The target is an antibiotic biosynthesis monooxygenase family protein from Actinomycetes.

Target sequence: MGVDVYTVIANYRAAPGRGEDVAVALKPHIRATRDEPGCVGFTVNRSIEDPDVFALYEEYLDKAAFKSHVDSAHYQKYVIGEVRPLLRERSVSFYRTVEP

Starting nanobody, numbered sequentially along the chain: QVQLVESGGGLVQPGGSLRLSCAASGIIFSINDGGWYRQAPGKQRELVARSTDSGVLYYADSVKGRFTISRDNDKSTVYLQMNSLKPEDTAVYYCNIDNPYETGRWGPDSWGQGTQVTVSS

In silico complex, binder last:
Amino acid sequence: MGVDVYTVIANYRAAPGRGEDVAVALKPHIRATRDEPGCVGFTVNRSIEDPDVFALYEEYLDKAAFKSHVDSAHYQKYVIGEVRPLLRERSVSFYRTVEP
Amino acid sequence: QVQLVESGGGLVQPGGSLRLSCAASGIIFSINDGGWYRQAPGKQRELVARSTDSGVLYYADSVKGRFTISRDNDKSTVYLQMNSLKPEDTAVYYCNIDNPYETGRWGPDSWGQGTQVTVSS
Repeated sequence: MGVDVYTVIANYRAAPGRGEDVAVALKPHIRATRDEPGCVGFTVNRSIEDPDVFALYEEYLDKAAFKSHVDSAHYQKYVIGEVRPLLRERSVSFYRTVEP
Repeated sequence: QVQLVESGGGLVQPGGSLRLSCAASGIIFSINDGGWYRQAPGKQRELVARSTDSGVLYYADSVKGRFTISRDNDKSTVYLQMNSLKPEDTAVYYCNIDNPYETGRWGPDSWGQGTQVTVSS
């Protein structure tokens, strides 16, 4: 399992009341992402306090593996095509694991 | 804060052409990814075309062969050439520009006003 992983943390806030639509759209994306050869882990978490809020924890072998994820058909279909129009806010940031 | 300005919309007859532009105003950054969405009255916003530094990654089936997305990174501008326009292309068109490989935030006003395209005889 990747000692030197490229970690991506994303946070989504859906338009009010649209969290379930986001969750539904993300399910096939989660499955497809986990099947990518360069994906070490991919977890989508829904806020306990606000059902329109999500935190995504993503691990890839390297930056090139993340680029392949962004360029994938399932990213374009589900994230760009279906999820992004439903979002009020989103953020992304990048990390290395301190202690693998 | 960077704001996106869509332009180039208008009223055209079926079969006509329009070229849409999307430019960043304010602080100008390199464009890695650019996309066009549209929203017709009473419908959800839908992705029309998308380009990244790896190439054109997406066209909606309804526009393939008729629309072409392109980029001018020196001008921080994304274009949508729309040929053979049909009444069903009538919508407000919105652009989206980002760099997915840099830390960033999108807020509630990340969608601009858009540019109206009306195809009618």

The structures and binding effects described here are all computed predictions, and none has been measured.

The G107F variant, modelled in complex with the target, seems a weaker binder than the starting design, which remains the baseline. Gly107 in CDR3 only grazes target Arg88 and Glu89. The new ring rests against Glu89, and binder Tyr58 and Tyr101 also pick up interactions, so the contacts do not explain the loss.

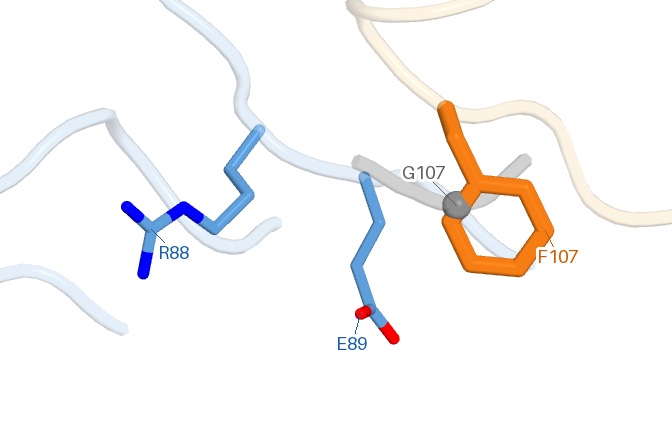
G107F beside target Arg88 and Glu89, with the old side chain gray, the new one orange and target residues blue. Each close-up shows one of several predicted models, with close polar atoms joined by dashes; a bond that most other predictions lack is treated as absent in the text.

For T103S/G104E, the predicted result is a loss of binding relative to the baseline. Binder residue 103 still lies against target Ser93, and residue 104 keeps its backbone hydrogen bond to target Val92. The glutamate finds no charged partner, which may be a cost, but this step cannot separate the mutations.

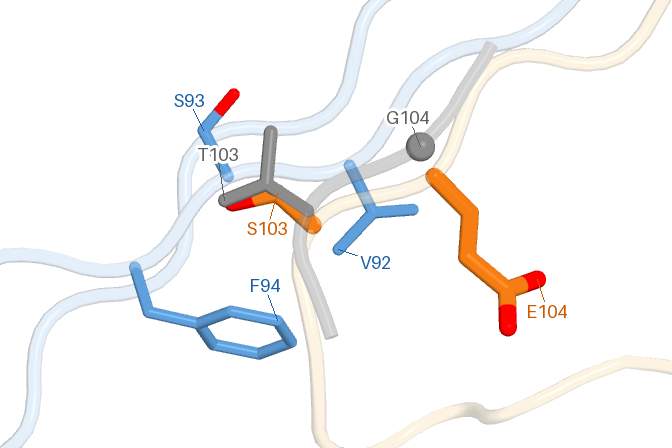
T103S/G104E with target Val92, Ser93 and Phe94.

Y101F/T103S gives a better predicted binder and becomes the baseline. Without its hydroxyl, the ring at CDR3 position 101 stays on target Phe66 and Lys67 and trades Val70 for Lys63. Binder Ser103 touches target Phe94 as well as Ser93. An aromatic ring and the aliphatic stems of lysines plausibly suit phenylalanine, though either mutation could be responsible.

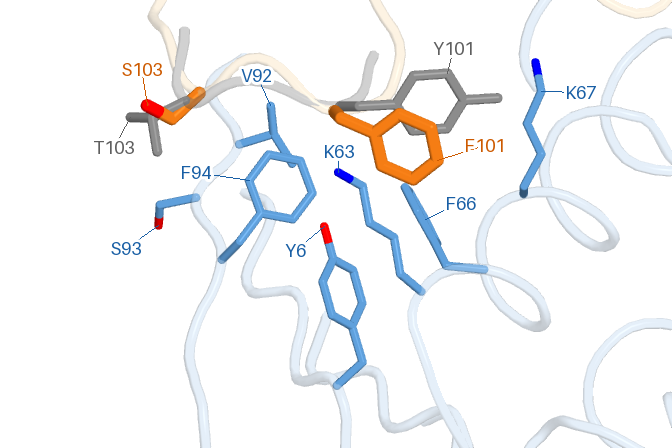
Y101F/T103S among target Lys63, Phe66, Lys67, Ser93 and Phe94.

D53E/W106E amounts to a predicted setback. In CDR2, Glu53 preserves the aspartate's salt bridge to target Lys67. In CDR3, Glu106 gains salt bridges to target Arg84 and Arg90 but gives up the tryptophan's packing along Arg90, Ser91 and Val92. The new charge pairs may not repay the lost surface.

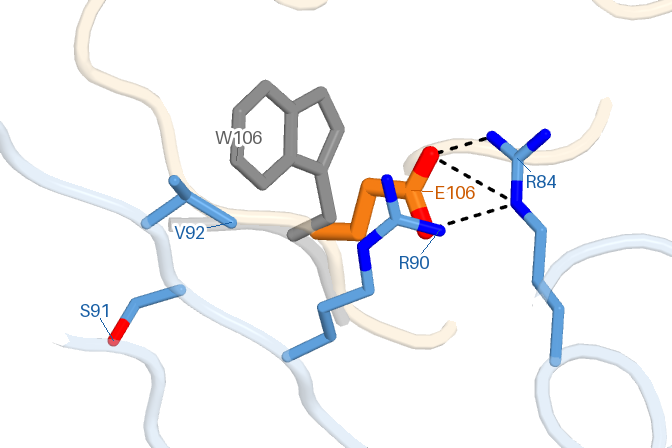
W106E with target Arg84, Arg90, Ser91 and Val92.

With W106I, predicted binding improves over the baseline, and the mutation is kept. The isoleucine settles against target Arg84 and Leu87, and its backbone hydrogen bond moves from Arg90 to Arg88. The loop adjusts around it: the backbones of binder Pro100 and Glu102 now bond to target Arg90, while Gly104 lets go of target Val92. A smaller, branched hydrophobe apparently allows CDR3 a better register along this strand.

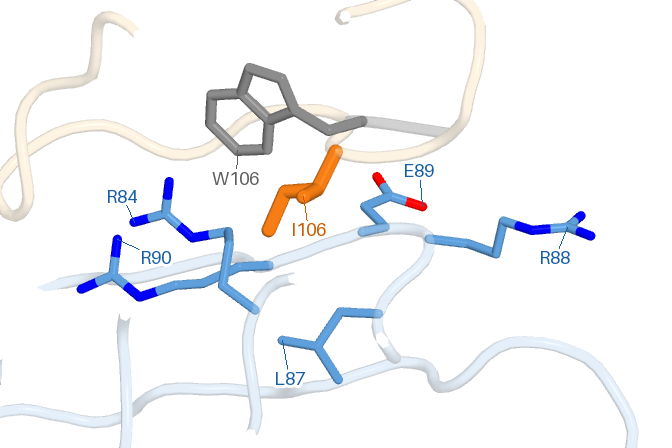
W106I near target Arg84, Leu87, Arg88 and Arg90, with the old binder laid onto the new pose.

Modelled on the target, V56G/P100A looks a far weaker binder. Glycine at CDR2 position 56 removes the valine's contact with target Asp71. Binder Ala100 touches target Phe66, but lacks the proline's packing on Val70 and backbone bond to Arg90, and the nanobody shifts. Both mutations add flexibility, which may leave the loops less well shaped for the site.

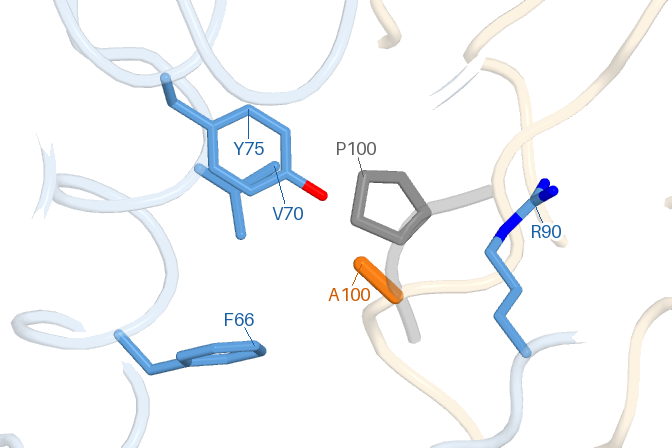
P100A with target Phe66, Val70, Tyr75 and Arg90.

For D98S/R105Y, computed binding falls below the baseline. In CDR3, Ser98 loses the aspartate's salt bridge to target Arg84. Binder Tyr105 packs against and hydrogen bonds to target Glu89, which the arginine hardly reached. The backbone bonds from binder Pro100 and Glu102 to target Arg90 also disappear, so the local gain may come at the expense of the loop's arrangement.

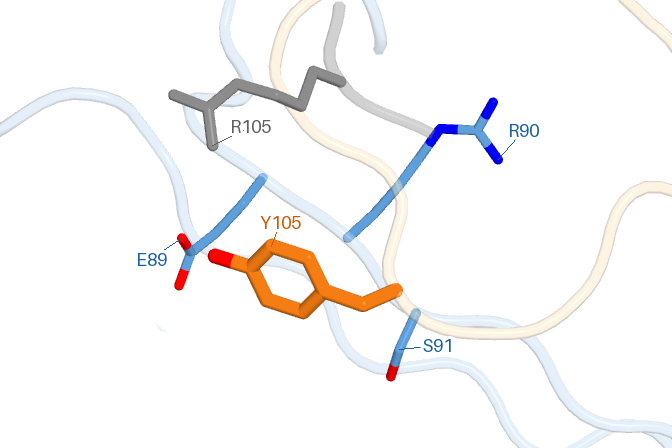
R105Y near target Glu89, Arg90 and Ser91, with the old binder laid onto the new pose.

S54L/G107A gives a much worse predicted binder. Ser54 in CDR2 hydrogen bonds to target Asp71, whereas leucine can only lean against it, and Ala107 in CDR3 finds no lasting contact. The pose moves, taking binder Thr52 and Val56 off Asp71. Depriving a carboxylate of its donor is a likely cost, although losing Gly107 may also matter.

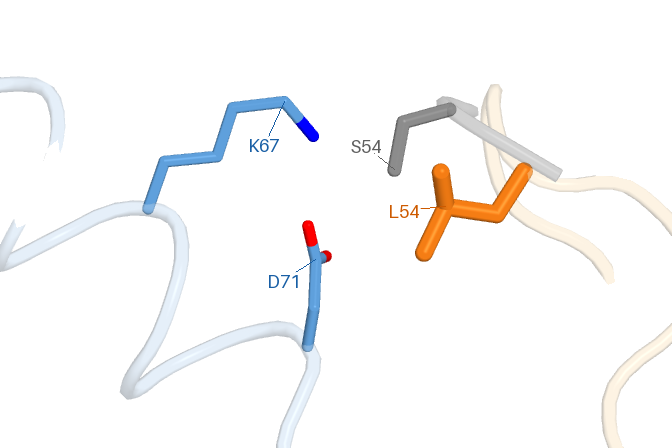
S54L beside target Lys67 and Asp71.

In sum, F101L/I106Q is a predicted setback. Binder Leu101 retains target Lys63, Phe66 and Lys67 but no longer reaches Phe94. Binder Gln106 leaves the isoleucine's place on target Arg84 and Leu87 to bond with Arg90, and Gly104 again pairs with target Val92. The loop seems to return to the register it had before W106I.

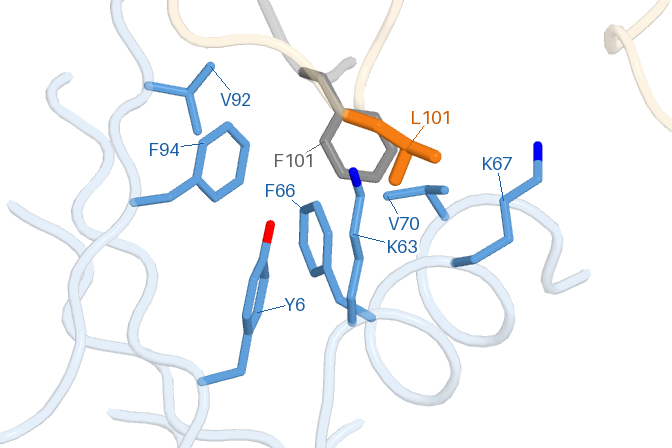
F101L among target Lys63, Phe66, Lys67 and Phe94.

With Y58F/F101G, predicted binding deteriorates sharply against the baseline. In CDR2, Phe58 keeps target Gln76 and exchanges Lys77 for Ala73. Glycine at binder position 101 leaves the patch formed by target Lys63, Phe66, Lys67 and Phe94 nearly vacant. Removing a whole ring is probably the larger injury, though it is not tested alone.

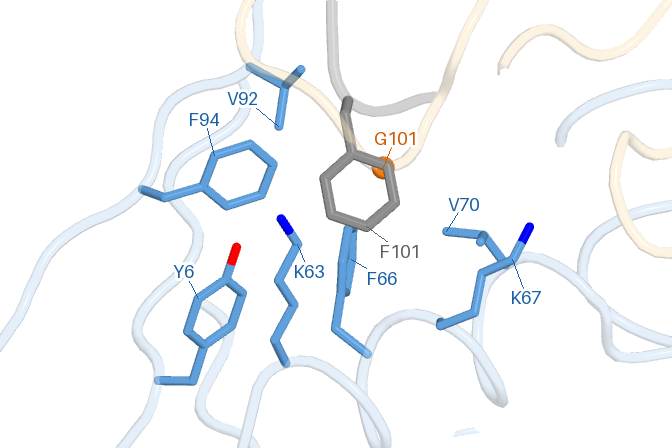
F101G with target Lys63, Phe66, Lys67 and Phe94.

The modelled S54H/Y58H complex suggests a far weaker binder. Binder His54 lies against target Lys67 in place of the serine's hydrogen bond to Asp71, and His58 keeps target Gln76 but loses Lys77. The nanobody repositions, and its Asp53 salt bridge to Lys67 breaks. As with leucine, a bulky residue at 54 may unseat CDR2.

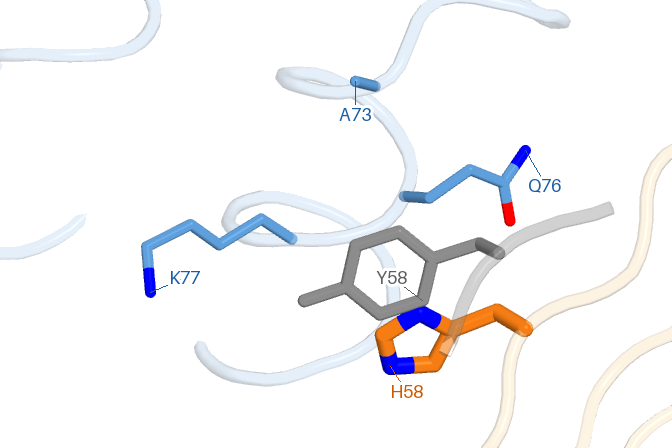
Y58H beside target Ala73, Gln76 and Lys77.

For T52L, the result is a large predicted loss relative to the baseline. Thr52 in CDR2 sits against target Asp71, while the leucine merely brushes Gln76. The pose changes, and binder Asp53 again loses its salt bridge to target Lys67. In this background, the larger side chain seems not to be accommodated without displacing the loop.

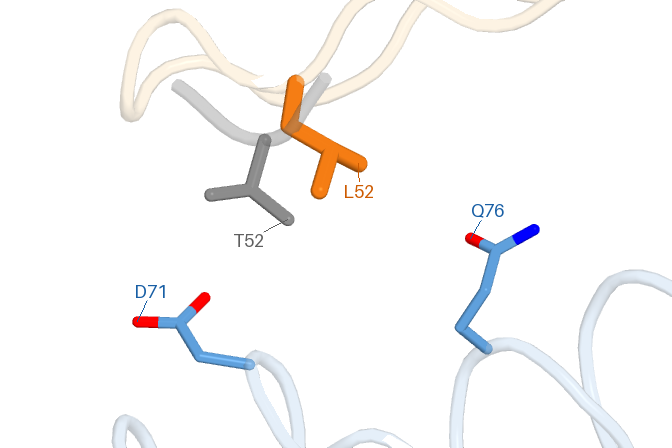
T52L with target Asp71 and Gln76.

T52L/G104E gives a better predicted binder, and both mutations enter the baseline. Binder Leu52 now packs against target Asp71 and Gln76. Glu104 in CDR3 keeps the glycine's backbone bond to target Arg90 and takes over the salt bridge to target Arg84 from binder Asp98. Comparison with the previous step credits the rescue to G104E, perhaps because it holds the pose in which leucine fits. The same glutamate formed no bridge in T103S/G104E, so its value probably depends on the loop arrangement that came with W106I.

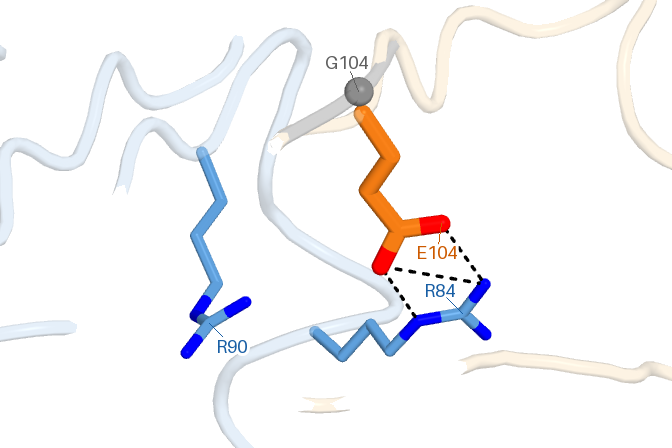
G104E with target Arg84 and Arg90.

D98N comes out as a neutral change in the prediction and is not kept. Binder Asp98 now touches target Arg84 without a salt bridge, and asparagine only skims Ile80 and Arg84. With binder Glu104 supplying the countercharge, the acid at 98 appears dispensable.

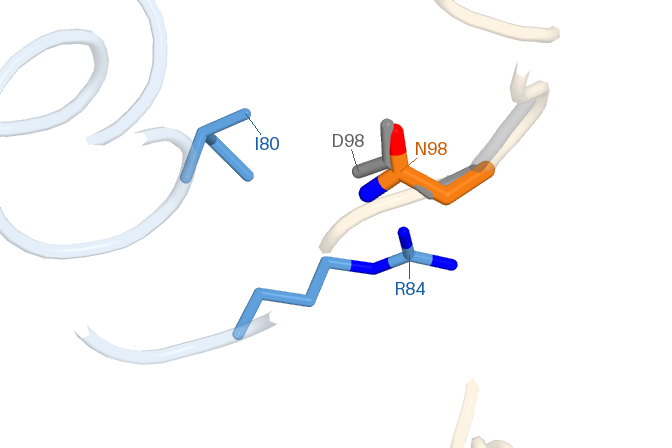
D98N near target Ile80 and Arg84.

With Y58F/F101P, computed binding drops far below the baseline. Binder Phe58 leaves target Lys77 for Ser72 and Ala73 while keeping Gln76. Of the target residues that surrounded binder Phe101, proline retains only Phe66. The pose shifts and the backbone bonds from binder Pro100 and Glu102 to target Arg90 vanish, possibly because consecutive prolines distort the loop.

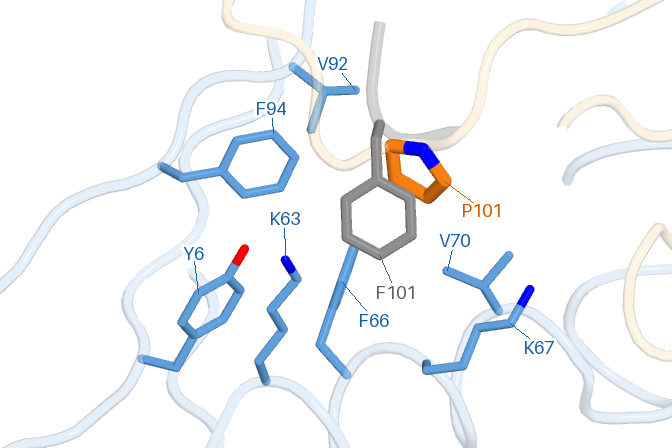
F101P among target Lys63, Phe66, Lys67 and Phe94.

The S103P variant, modelled with the target, appears a much weaker binder. Ser103 in CDR3 rests on target Ser91 and hydrogen bonds to the backbone of Val92. Proline does neither, and binder Pro100 also loses its hold on target Val70 and Arg90. With no hydrogen bond donor and a restricted backbone, proline is probably ill suited to lying alongside this strand.

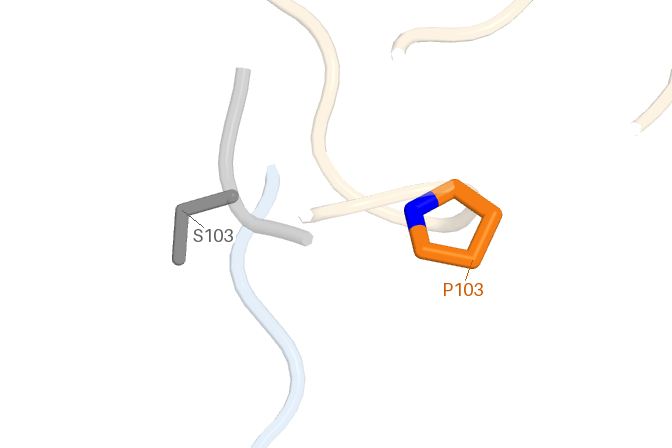
S103P with the old binder laid onto the new pose and no target residue close enough to draw.

For Y58V/F101Q, the predicted result is a heavy loss against the baseline. Binder Val58 scarcely reaches target Gln76, where tyrosine covered Gln76 and Lys77. Binder Gln101 hydrogen bonds to the backbone of target Lys63 but abandons Phe66 and Phe94. The polar contact seems poor compensation for the aromatic packing lost at both positions.

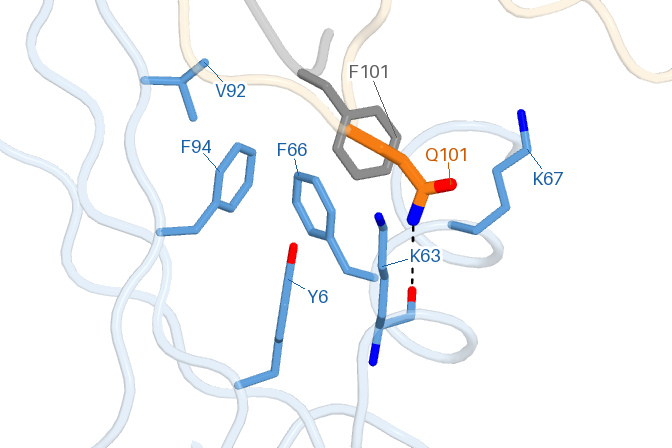
F101Q with target Lys63, Phe66, Lys67 and Phe94.

Y58F/F101G, now made on the baseline carrying Leu52 and Glu104, gives a far worse predicted binder. Binder Phe58 has no stable contact in place of the tyrosine's with target Gln76 and Lys77, and Gly101 only grazes target Lys63 and Phe94. Binder Glu104 gains a salt bridge to target Arg90, but that apparently cannot offset the missing packing.

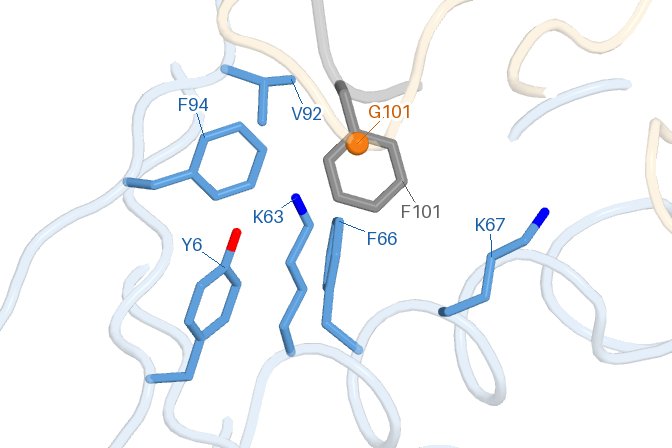
F101G near target Lys63, Phe66, Lys67 and Phe94.

The best design is therefore T52L/Y101F/T103S/G104E/W106I, which is predicted to bind far better than the starting nanobody.

Final sequence: QVQLVESGGGLVQPGGSLRLSCAASGIIFSINDGGWYRQAPGKQRELVARSLDSGVLYYADSVKGRFTISRDNDKSTVYLQMNSLKPEDTAVYYCNIDNPFESERIGPDSWGQGTQVTVSS

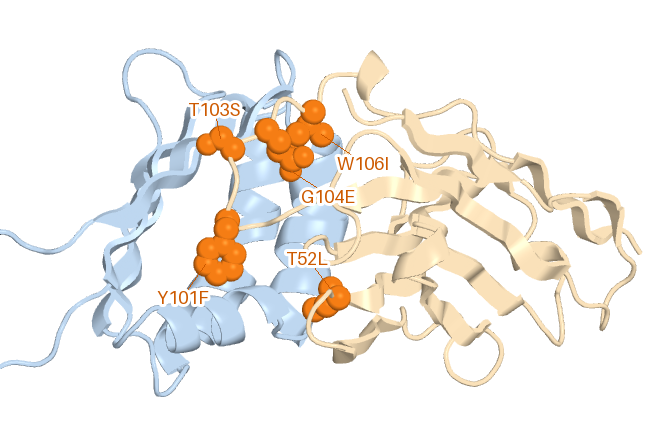
The final complex, with the target pale blue, the binder pale orange and the mutated side chains as orange spheres.

The predictions favor a CDR3 that combines hydrophobic packing with backbone hydrogen bonds along the target strand from Arg88 to Val92. Binder position 101 does best with phenylalanine against target Lys63, Phe66, Lys67 and Phe94, although every substitution there came with another mutation. Position 106 favors a branched hydrophobe on target Arg84 and Leu87, position 103 a small hydrogen bond donor, and position 104 an acid, provided it can reach Arg84. Binder Pro100 and Gly107 seem worth preserving, while the charge at 98 looks optional once Glu104 is present.

In CDR2, the favored arrangement has a small donor at 54 for target Asp71, an acid at 53 for target Lys67, and tyrosine at 58 across target Gln76 and Lys77. Leucine at 52 is favored only alongside Glu104. Binder Tyr37, Leu47 and Arg50 cover the region around target Ile80 but were never varied. The models argue against proline at 103, bulk at 54, loss of the ring at 101, and new polar contacts bought at the cost of existing packing.